The target was a bacterial 2Fe-2S ferredoxin.

Target sequence: MTIRLRGHHLLCMLTFVGEGYSPRFVANYARVIRRMRAGEPVLIVQGPDDICAPLLAGDAPHCHRDSVVERDRLALESAGTLLGRRLEAGSEVIVDGGMLNRLQRGFVSGELRPACSGCEWSGLCDKVAEAGFEGTRLMAGTGD

Starting minibinder sequence: SSSAEVNERMARLILARLQEKMPGLSAAALLRKTESILMDFDITEKTSEKDFQEYERLIFDDVVEELEAQ

Computed backbone of the complex, before any changes:
């Protein structure tokens, strides 16, 4: 199985601490994170992804907004630079410790932050990064 | 401490339901899985009762699914 992930969620996953739009959204996000921690491959997609899925059933069109599509483009550009590879829709990645380390460092340095402009969660993400990504579910310990 | 109380309440409610559904598994095993999944969520004293109840259902279902996959 392969996780479908849009560009800006590649950044948002770094700061996921169990907060989100609704319990259904959060529970789905948590399931995706658990699959990723287990080593399941990620396919980069354009538009709504596996994290978006619960929002598509409701009246929450922000997944299709031009501003979110632009955030995806910026996120893939920035992450690609940090990882030393081109990232686009169709790219496959394994989220491992080395990748996470590089992305977290780029997040702290500000190199990944252009995609955060206009994000309603930006304040939470700032706090999580300032705390060294403490409590993030992607970095959860061996108890998984 | 208030968040700790809310999470403890959630774990107790889920454990009680798991013990009824899966009497062949030890309470320790049921609790360990419940706590492992519960850690993925930010449930606090500020969480509404409506959301608390929805989390309880969703987390219970996830725990059952993972235990049944063993």
């Amino acid at each position: 199985m392969t996780i479908r992930l849009r560009g800006h969620h590649l950044l948002c996953m770094l700061t996921f601490v169990g907060e989100g739009y609704s319990p259904r959204f959060v529970a789905n996000y948590a399931r995706v994170i658990r699959r990723m921690r287990a080593g399941e491959p990620v396919l980069i997609v354009q538009g709504p992804d596996d994290i978006c899925a619960p929002l598509l059933a409701g009246d929450a069109p922000h997944c299709h907004r031009d501003s979110v599509v632009e955030r995806d483009r910026l996120a893939l550009e920035s992450a690609g630079t940090l990882l030393g590879r081109r990232l686009e829709a169709g790219s496959e990645v394994i989220v491992d410790g080395g990748m996470l380390n590089r992305l977290q460092r780029g997040f702290v340095s500000g190199e990944l932050r252009p995609a955060c402009s206009g994000c309603e969660w930006s304040g939470l993400c700032d706090k999580v990064a300032e705390a060294g990504f403490e409590g993030t579910r992607l970095m959860a310990g061996t108890g998984d | 401490s208030s968040s700790a109380e809310v999470n403890e309440r959630m774990a107790r409610l889920i454990l009680a339901r798991l013990q009824e559904k899966m009497p062949g598994l030890s309470a320790a095993a049921l609790l360990r899985k419940t706590e492992s999944i519960l850690m993925d969520f930010d449930i606090t004293e500020k969480t509404s009762e409506k959301d608390f109840q929805e989390y309880e259902r969703l987390i219970f279902d996830d725990v059952v699914e993972e235990l049944e996959a063993q």

All structures and binding effects described here were computed, and none was measured.

## Candidate 1: Asp42 to asparagine

Asparagine in place of the binder's Asp42 greatly weakened the predicted interaction. This loop aspartate had rested against the target's Gly18 and Glu19, with a hydrogen bond between its backbone and that of Gly18. Asparagine removed a negative charge from beside the negative Glu19, but the variant could not be placed reliably on the target, so contacts did not explain the loss.

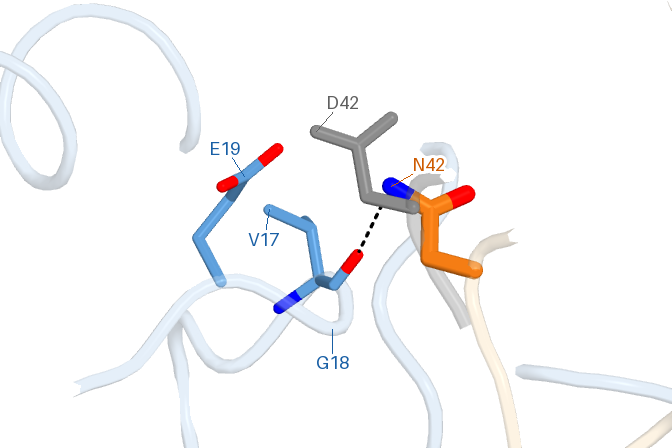
Asparagine (orange) in place of Asp42 (gray), with the target's Val17, Gly18 and Glu19 (blue). Dashes in these pictures mark polar contacts in a single prediction; the text counts only contacts that most of the models share.

## Candidate 2: Leu58 to valine

Computed against the running best, still the starting design, valine in place of Leu58 was strongly negative for binding. From the binder's third helix, leucine had packed against the target's Pro23, Arg24 and Ala27. The variant had no dependable binding geometry. Valine is shorter and less suited to helices, and either property may have hurt.

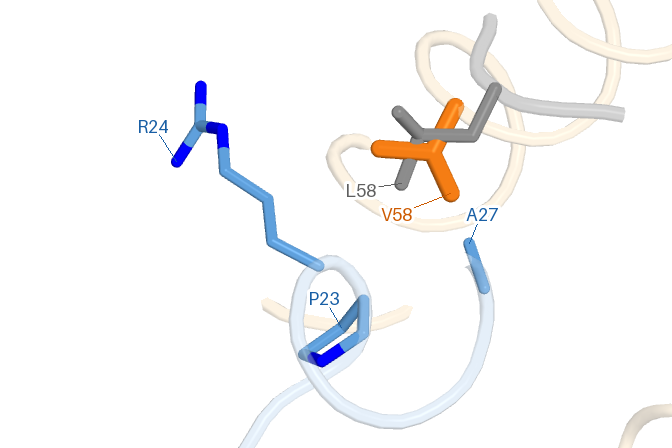
Valine in place of Leu58, with the target's Pro23, Arg24 and Ala27.

## Candidate 3: Phe41 to serine

With serine in place of Phe41, the binder ranked far below the running best in predicted binding. This loop phenylalanine had covered a nonpolar patch formed by the target's Val26, Ala27 and Ala30. The variant's placement was uncertain, but a small, polar serine would probably leave that patch exposed.

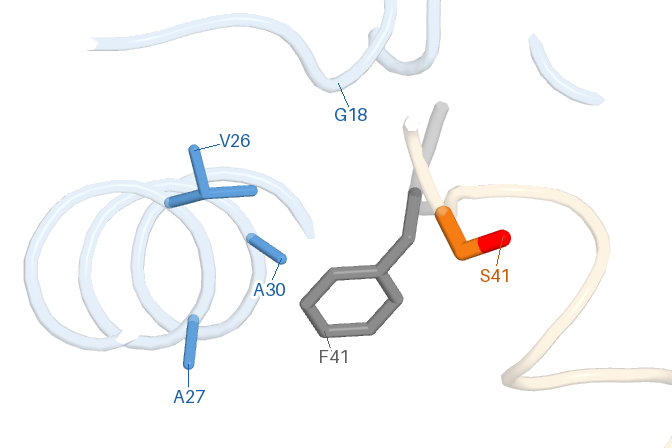
Serine in place of Phe41, laid onto the earlier design's pose, with the target's Gly18, Val26, Ala27 and Ala30.

## Candidate 4: Phe41 to leucine

In modelled binding, the variant with leucine in place of Phe41 was impaired. It too lacked a reliable arrangement on the target, though it lost less than the serine variant. This suggested that nonpolar character helped over the target's Val26, Ala27 and Ala30, and that the broad aromatic ring fitted better still.

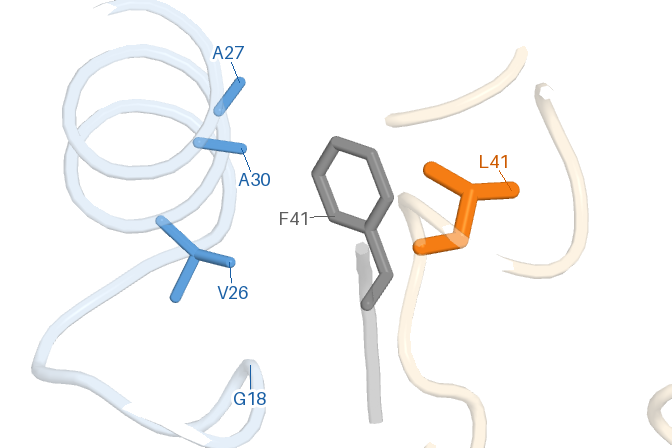
Leucine in place of Phe41, laid onto the earlier design's pose, with the target's Gly18, Val26, Ala27 and Ala30.

## Candidate 5: Glu54 to leucine

The thing to know about leucine in place of Glu54 was that it sharply weakened the predicted interaction. The glutamate, on the third helix, had leaned on the target's Pro23. Leucine might seem a natural partner for a proline ring, but no trustworthy complex emerged and the cause remained unclear.

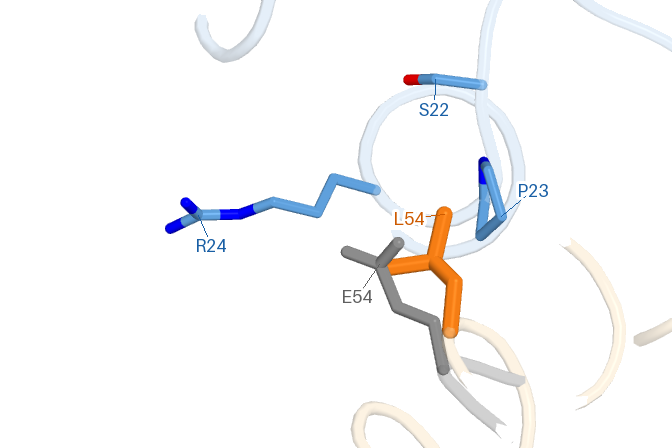
Leucine in place of Glu54, laid onto the earlier design's pose, with the target's Ser22, Pro23 and Arg24.

## Candidate 6: Asp62 to tryptophan

Set against the running best, tryptophan in place of Asp62 came out positive for computed binding. This third-helix aspartate had formed salt bridges with the target's Arg31 and Arg34. Tryptophan instead lay against those arginines and Ala30, plausibly because its broad ring suits their long side chains.

Nearby, the binder's Glu65 gained a salt bridge to Arg31, while its Glu66 lost one to Arg34 and its Asp40 lost contact with Ala30. The substitution was carried forward.

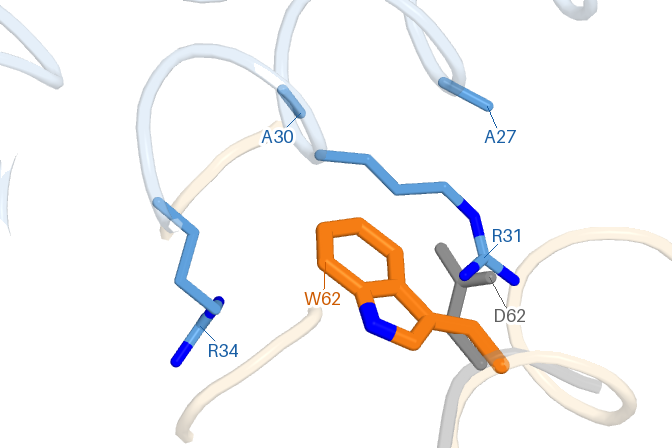
Tryptophan in place of Asp62, with the target's Ala27, Ala30, Arg31 and Arg34.

## Candidate 7: Asp42 to tryptophan

With tryptophan in place of Asp42, the design was expected to bind about as well as the running best. Tryptophan kept the loop's contact with the target's Gly18 and Glu19, reached Val17, and made a hydrogen bond to Glu19 and a backbone one to Gly18. Neither these additions nor the removal of a like charge brought a clear gain, so Asp42 stayed.

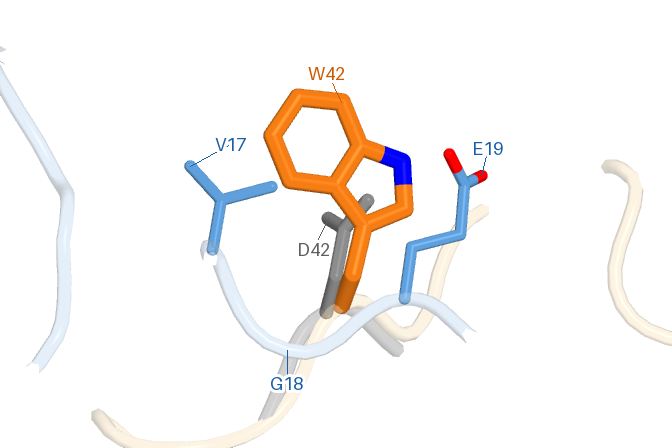
Tryptophan in place of Asp42, with the target's Val17, Gly18 and Glu19.

## Candidate 8: Asp40 to tryptophan

In predicted binding, the variant with tryptophan in place of Asp40 was essentially unchanged. On the second helix, aspartate had formed salt bridges with the target's Arg34, Arg37 and Arg137. Tryptophan traded these for packing against Ala30, Ile33, Arg34 and Arg137, plus a backbone hydrogen bond to Arg137.

The binder's Phe41 also gained a backbone hydrogen bond to Arg137 and its Glu66 paired with Arg34 again, but its Lys33 came near that like-charged arginine. Gains and losses apparently cancelled, and Asp40 was retained.

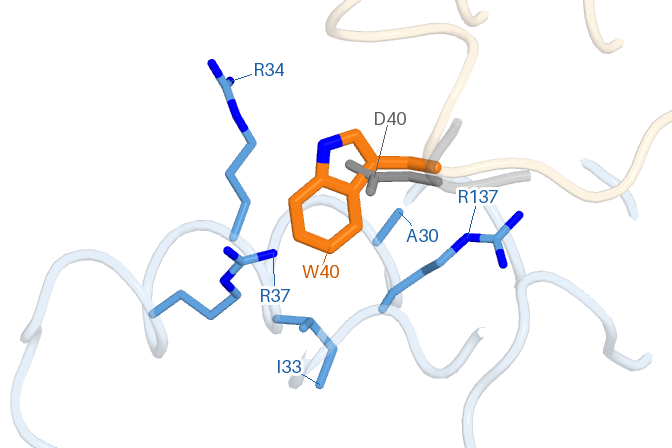
Tryptophan in place of Asp40, with the target's Ala30, Ile33, Arg34, Arg37 and Arg137.

## Candidate 9: Met39 to alanine

Alanine in place of Met39 strengthened the predicted interaction. This second-helix position hydrogen-bonded to the target's Arg137 through its backbone both before and after, while the binder's Asp40 lost its salt bridge to the target's Arg37. The contacts did not account for the gain, although alanine's preference for helices may have helped. Ala39 joined Trp62 in the running best.

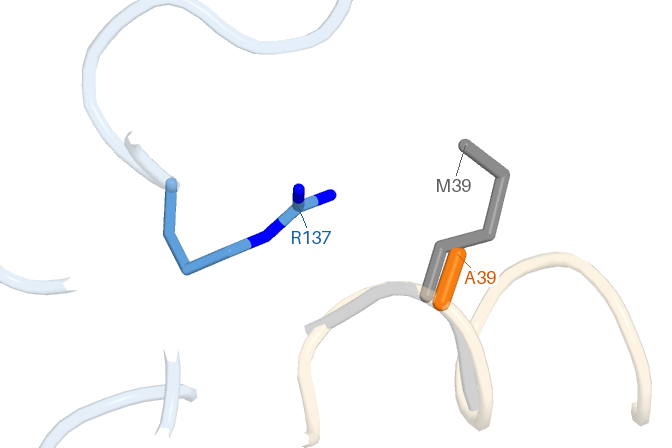
Alanine in place of Met39, with the target's Arg137.

## Candidate 10: Glu65 to methionine

Computed against the running best, methionine in place of Glu65 was strongly negative for binding. Methionine still touched the target's Arg31 from the third helix, but could not reproduce glutamate's salt bridge. The binder's Asp40 regained its bridge to the target's Arg37, and its Asp42 stopped packing against Glu19. Losing the charge pair with Arg31 was the likeliest cost.

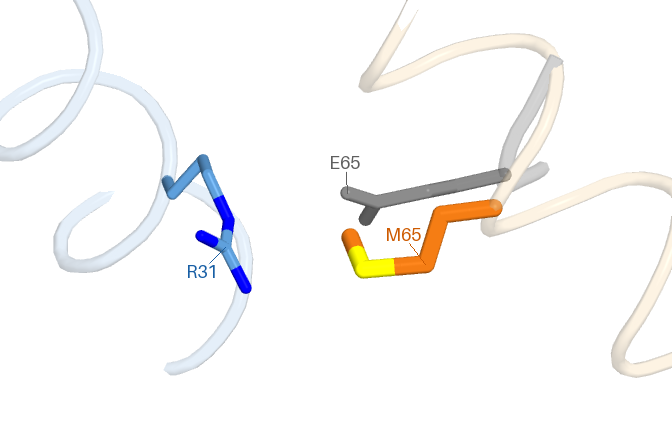
Methionine in place of Glu65, with the target's Arg31.

## Candidate 11: Glu65 to tyrosine

With tyrosine in place of Glu65, the binder fell far below the running best in predicted affinity. An aromatic ring can stack against arginine, but this variant had no convincing placement on the target. Removing the negative partner of the target's Arg31 again offered a plausible reason.

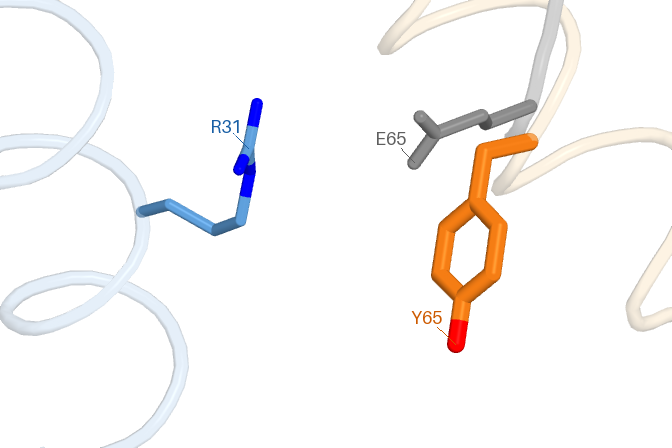
Tyrosine in place of Glu65, with the target's Arg31.

## Candidate 12: Glu65 to alanine

Modelled binding was impaired in the variant with alanine in place of Glu65. Alanine gave up the salt bridge to the target's Arg31 and made no lasting contact, though the binder's Asp40 recovered its bridge to Arg37. The penalty was smaller than with methionine or tyrosine, suggesting that uncharged bulk added to the cost of losing the charge.

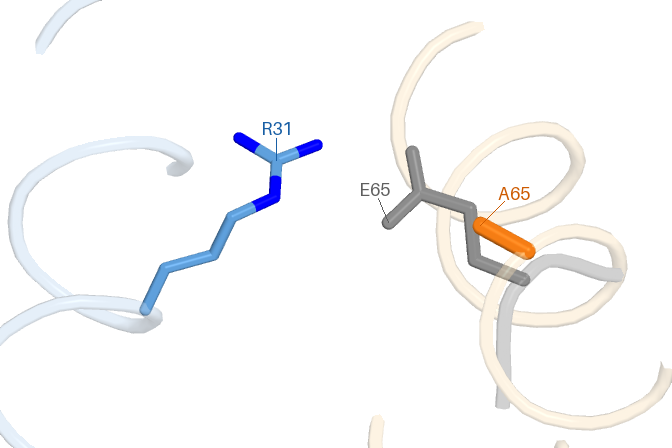
Alanine in place of Glu65, with the target's Arg31.

## Candidate 13: Asp42 to asparagine

Asparagine in place of Asp42, now alongside Ala39 and Trp62, strengthened the predicted interaction. The neutral amide kept the loop against the target's Gly18 and Glu19, and replaced a likely repulsion from Glu19 with a hydrogen bond. The same substitution had fared very poorly in the starting design, so its benefit apparently depended on Ala39, Trp62 or both. Asn42 was carried forward.

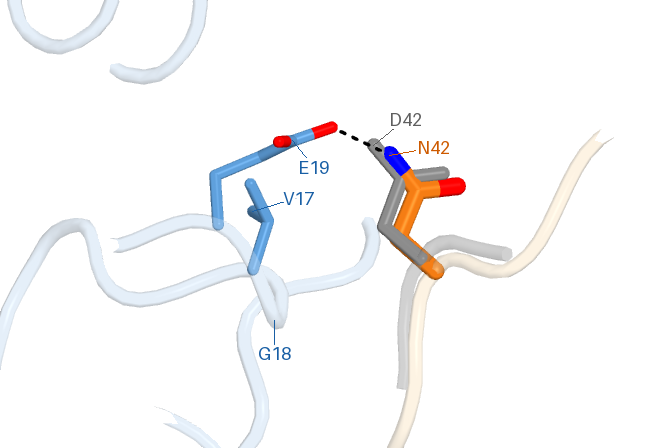
Asparagine in place of Asp42, with the target's Val17, Gly18 and Glu19.

## Candidate 14: Asp51 to asparagine

Compared with the running best, asparagine in place of Asp51 was negative for computed binding. Either residue met the target's Pro23 from the third helix, but further along it Tyr55 lost contact with the target's Val26, and Leu58 with its Ala27. That looser packing may have outweighed a hydrogen bond gained from the binder's Ser36 to the target's Arg34 and renewed contact between the binder's Asp40 and the target's Ala30.

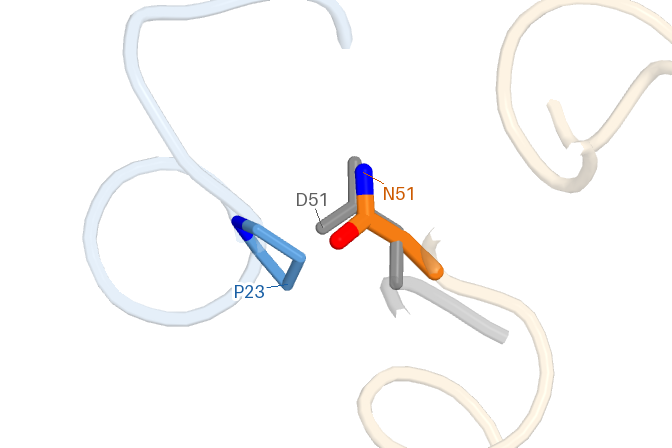
Asparagine in place of Asp51, with the target's Pro23.

## Candidate 15: Ile37 to glutamine

With glutamine in place of Ile37, the design was predicted to bind far less well than the running best. This second-helix isoleucine had only grazed the target's Arg34, whereas glutamine hydrogen-bonded to it. The binder's Asp40 also gained contact with the target's Ala30, and its Asn42 a backbone hydrogen bond with Gly18. These gains left the decline unexplained; perhaps isoleucine supported the binder's own fold.

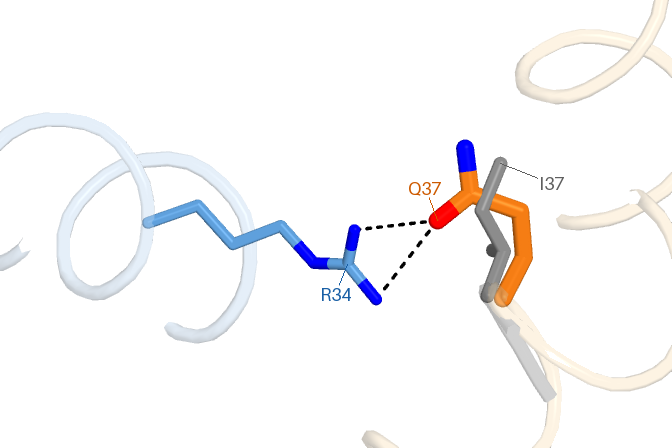
Glutamine in place of Ile37, with the target's Arg34.

## Candidate 16: Glu65 to phenylalanine

In predicted binding, the variant with phenylalanine in place of Glu65 was severely impaired. The salt bridge to the target's Arg31 disappeared, and the ring found no stable contact. The binder's Asp40 paired with the target's Arg37 again, while its Asn42 no longer packed against Glu19. As with methionine and tyrosine, bulk seemed a poor replacement for charge.

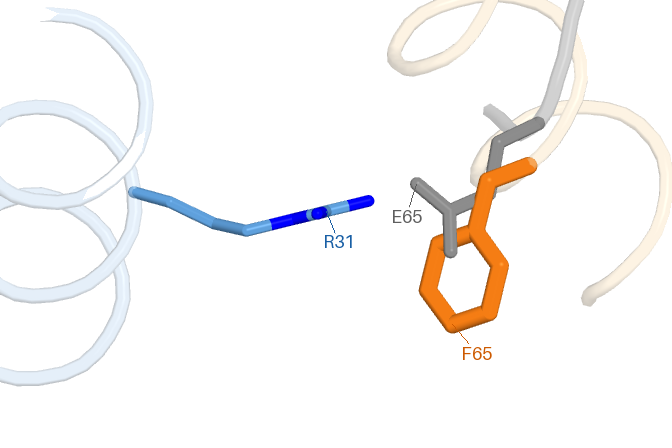
Phenylalanine in place of Glu65, with the target's Arg31.

## What the predictions favored

The best design overall was candidate 13, which combined Ala39, Asn42 and Trp62 and ranked far above the starting design in predicted binding.

Final sequence: SSSAEVNERMARLILARLQEKMPGLSAAALLRKTESILADFNITEKTSEKDFQEYERLIFDWVVEELEAQ

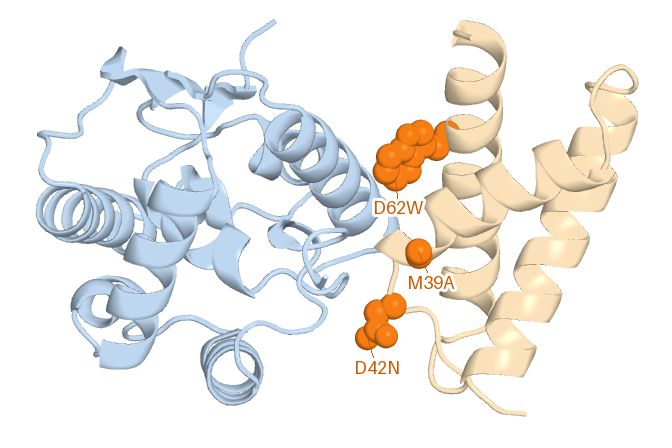
The final complex, with the target pale blue, the binder pale orange and the side chains that differ from the start as orange spheres.

In this confidently modelled interface, the binder's Phe41, Tyr55 and Leu58 covered the target's surface around Pro23, Val26 and Ala27. The predictions favored an aromatic ring at binder position 41 and leucine over valine at 58, with Asp51 and Glu54 retained beside the target's Pro23.

The target's arginines called for both packing and charge. Favored were a large aromatic at binder position 62 against Ala30, Arg31 and Arg34, and a glutamate at 65 paired with Arg31. The binder's Asp40 bridged to Arg34 and Arg137, though tryptophan served about equally when tried, and the backbones of its Ser36 and Ala39 added hydrogen bonds. Beside the target's Glu19, a compact, neutral hydrogen-bonding residue was preferred at position 42 once Ala39 and Trp62 were present.

The predictions argued against shrinking the binder's Phe41 or Leu58, removing the charge at 51, 54 or 65, or trading its nonpolar Ile37 for a polar residue, even one that added a hydrogen bond to the target.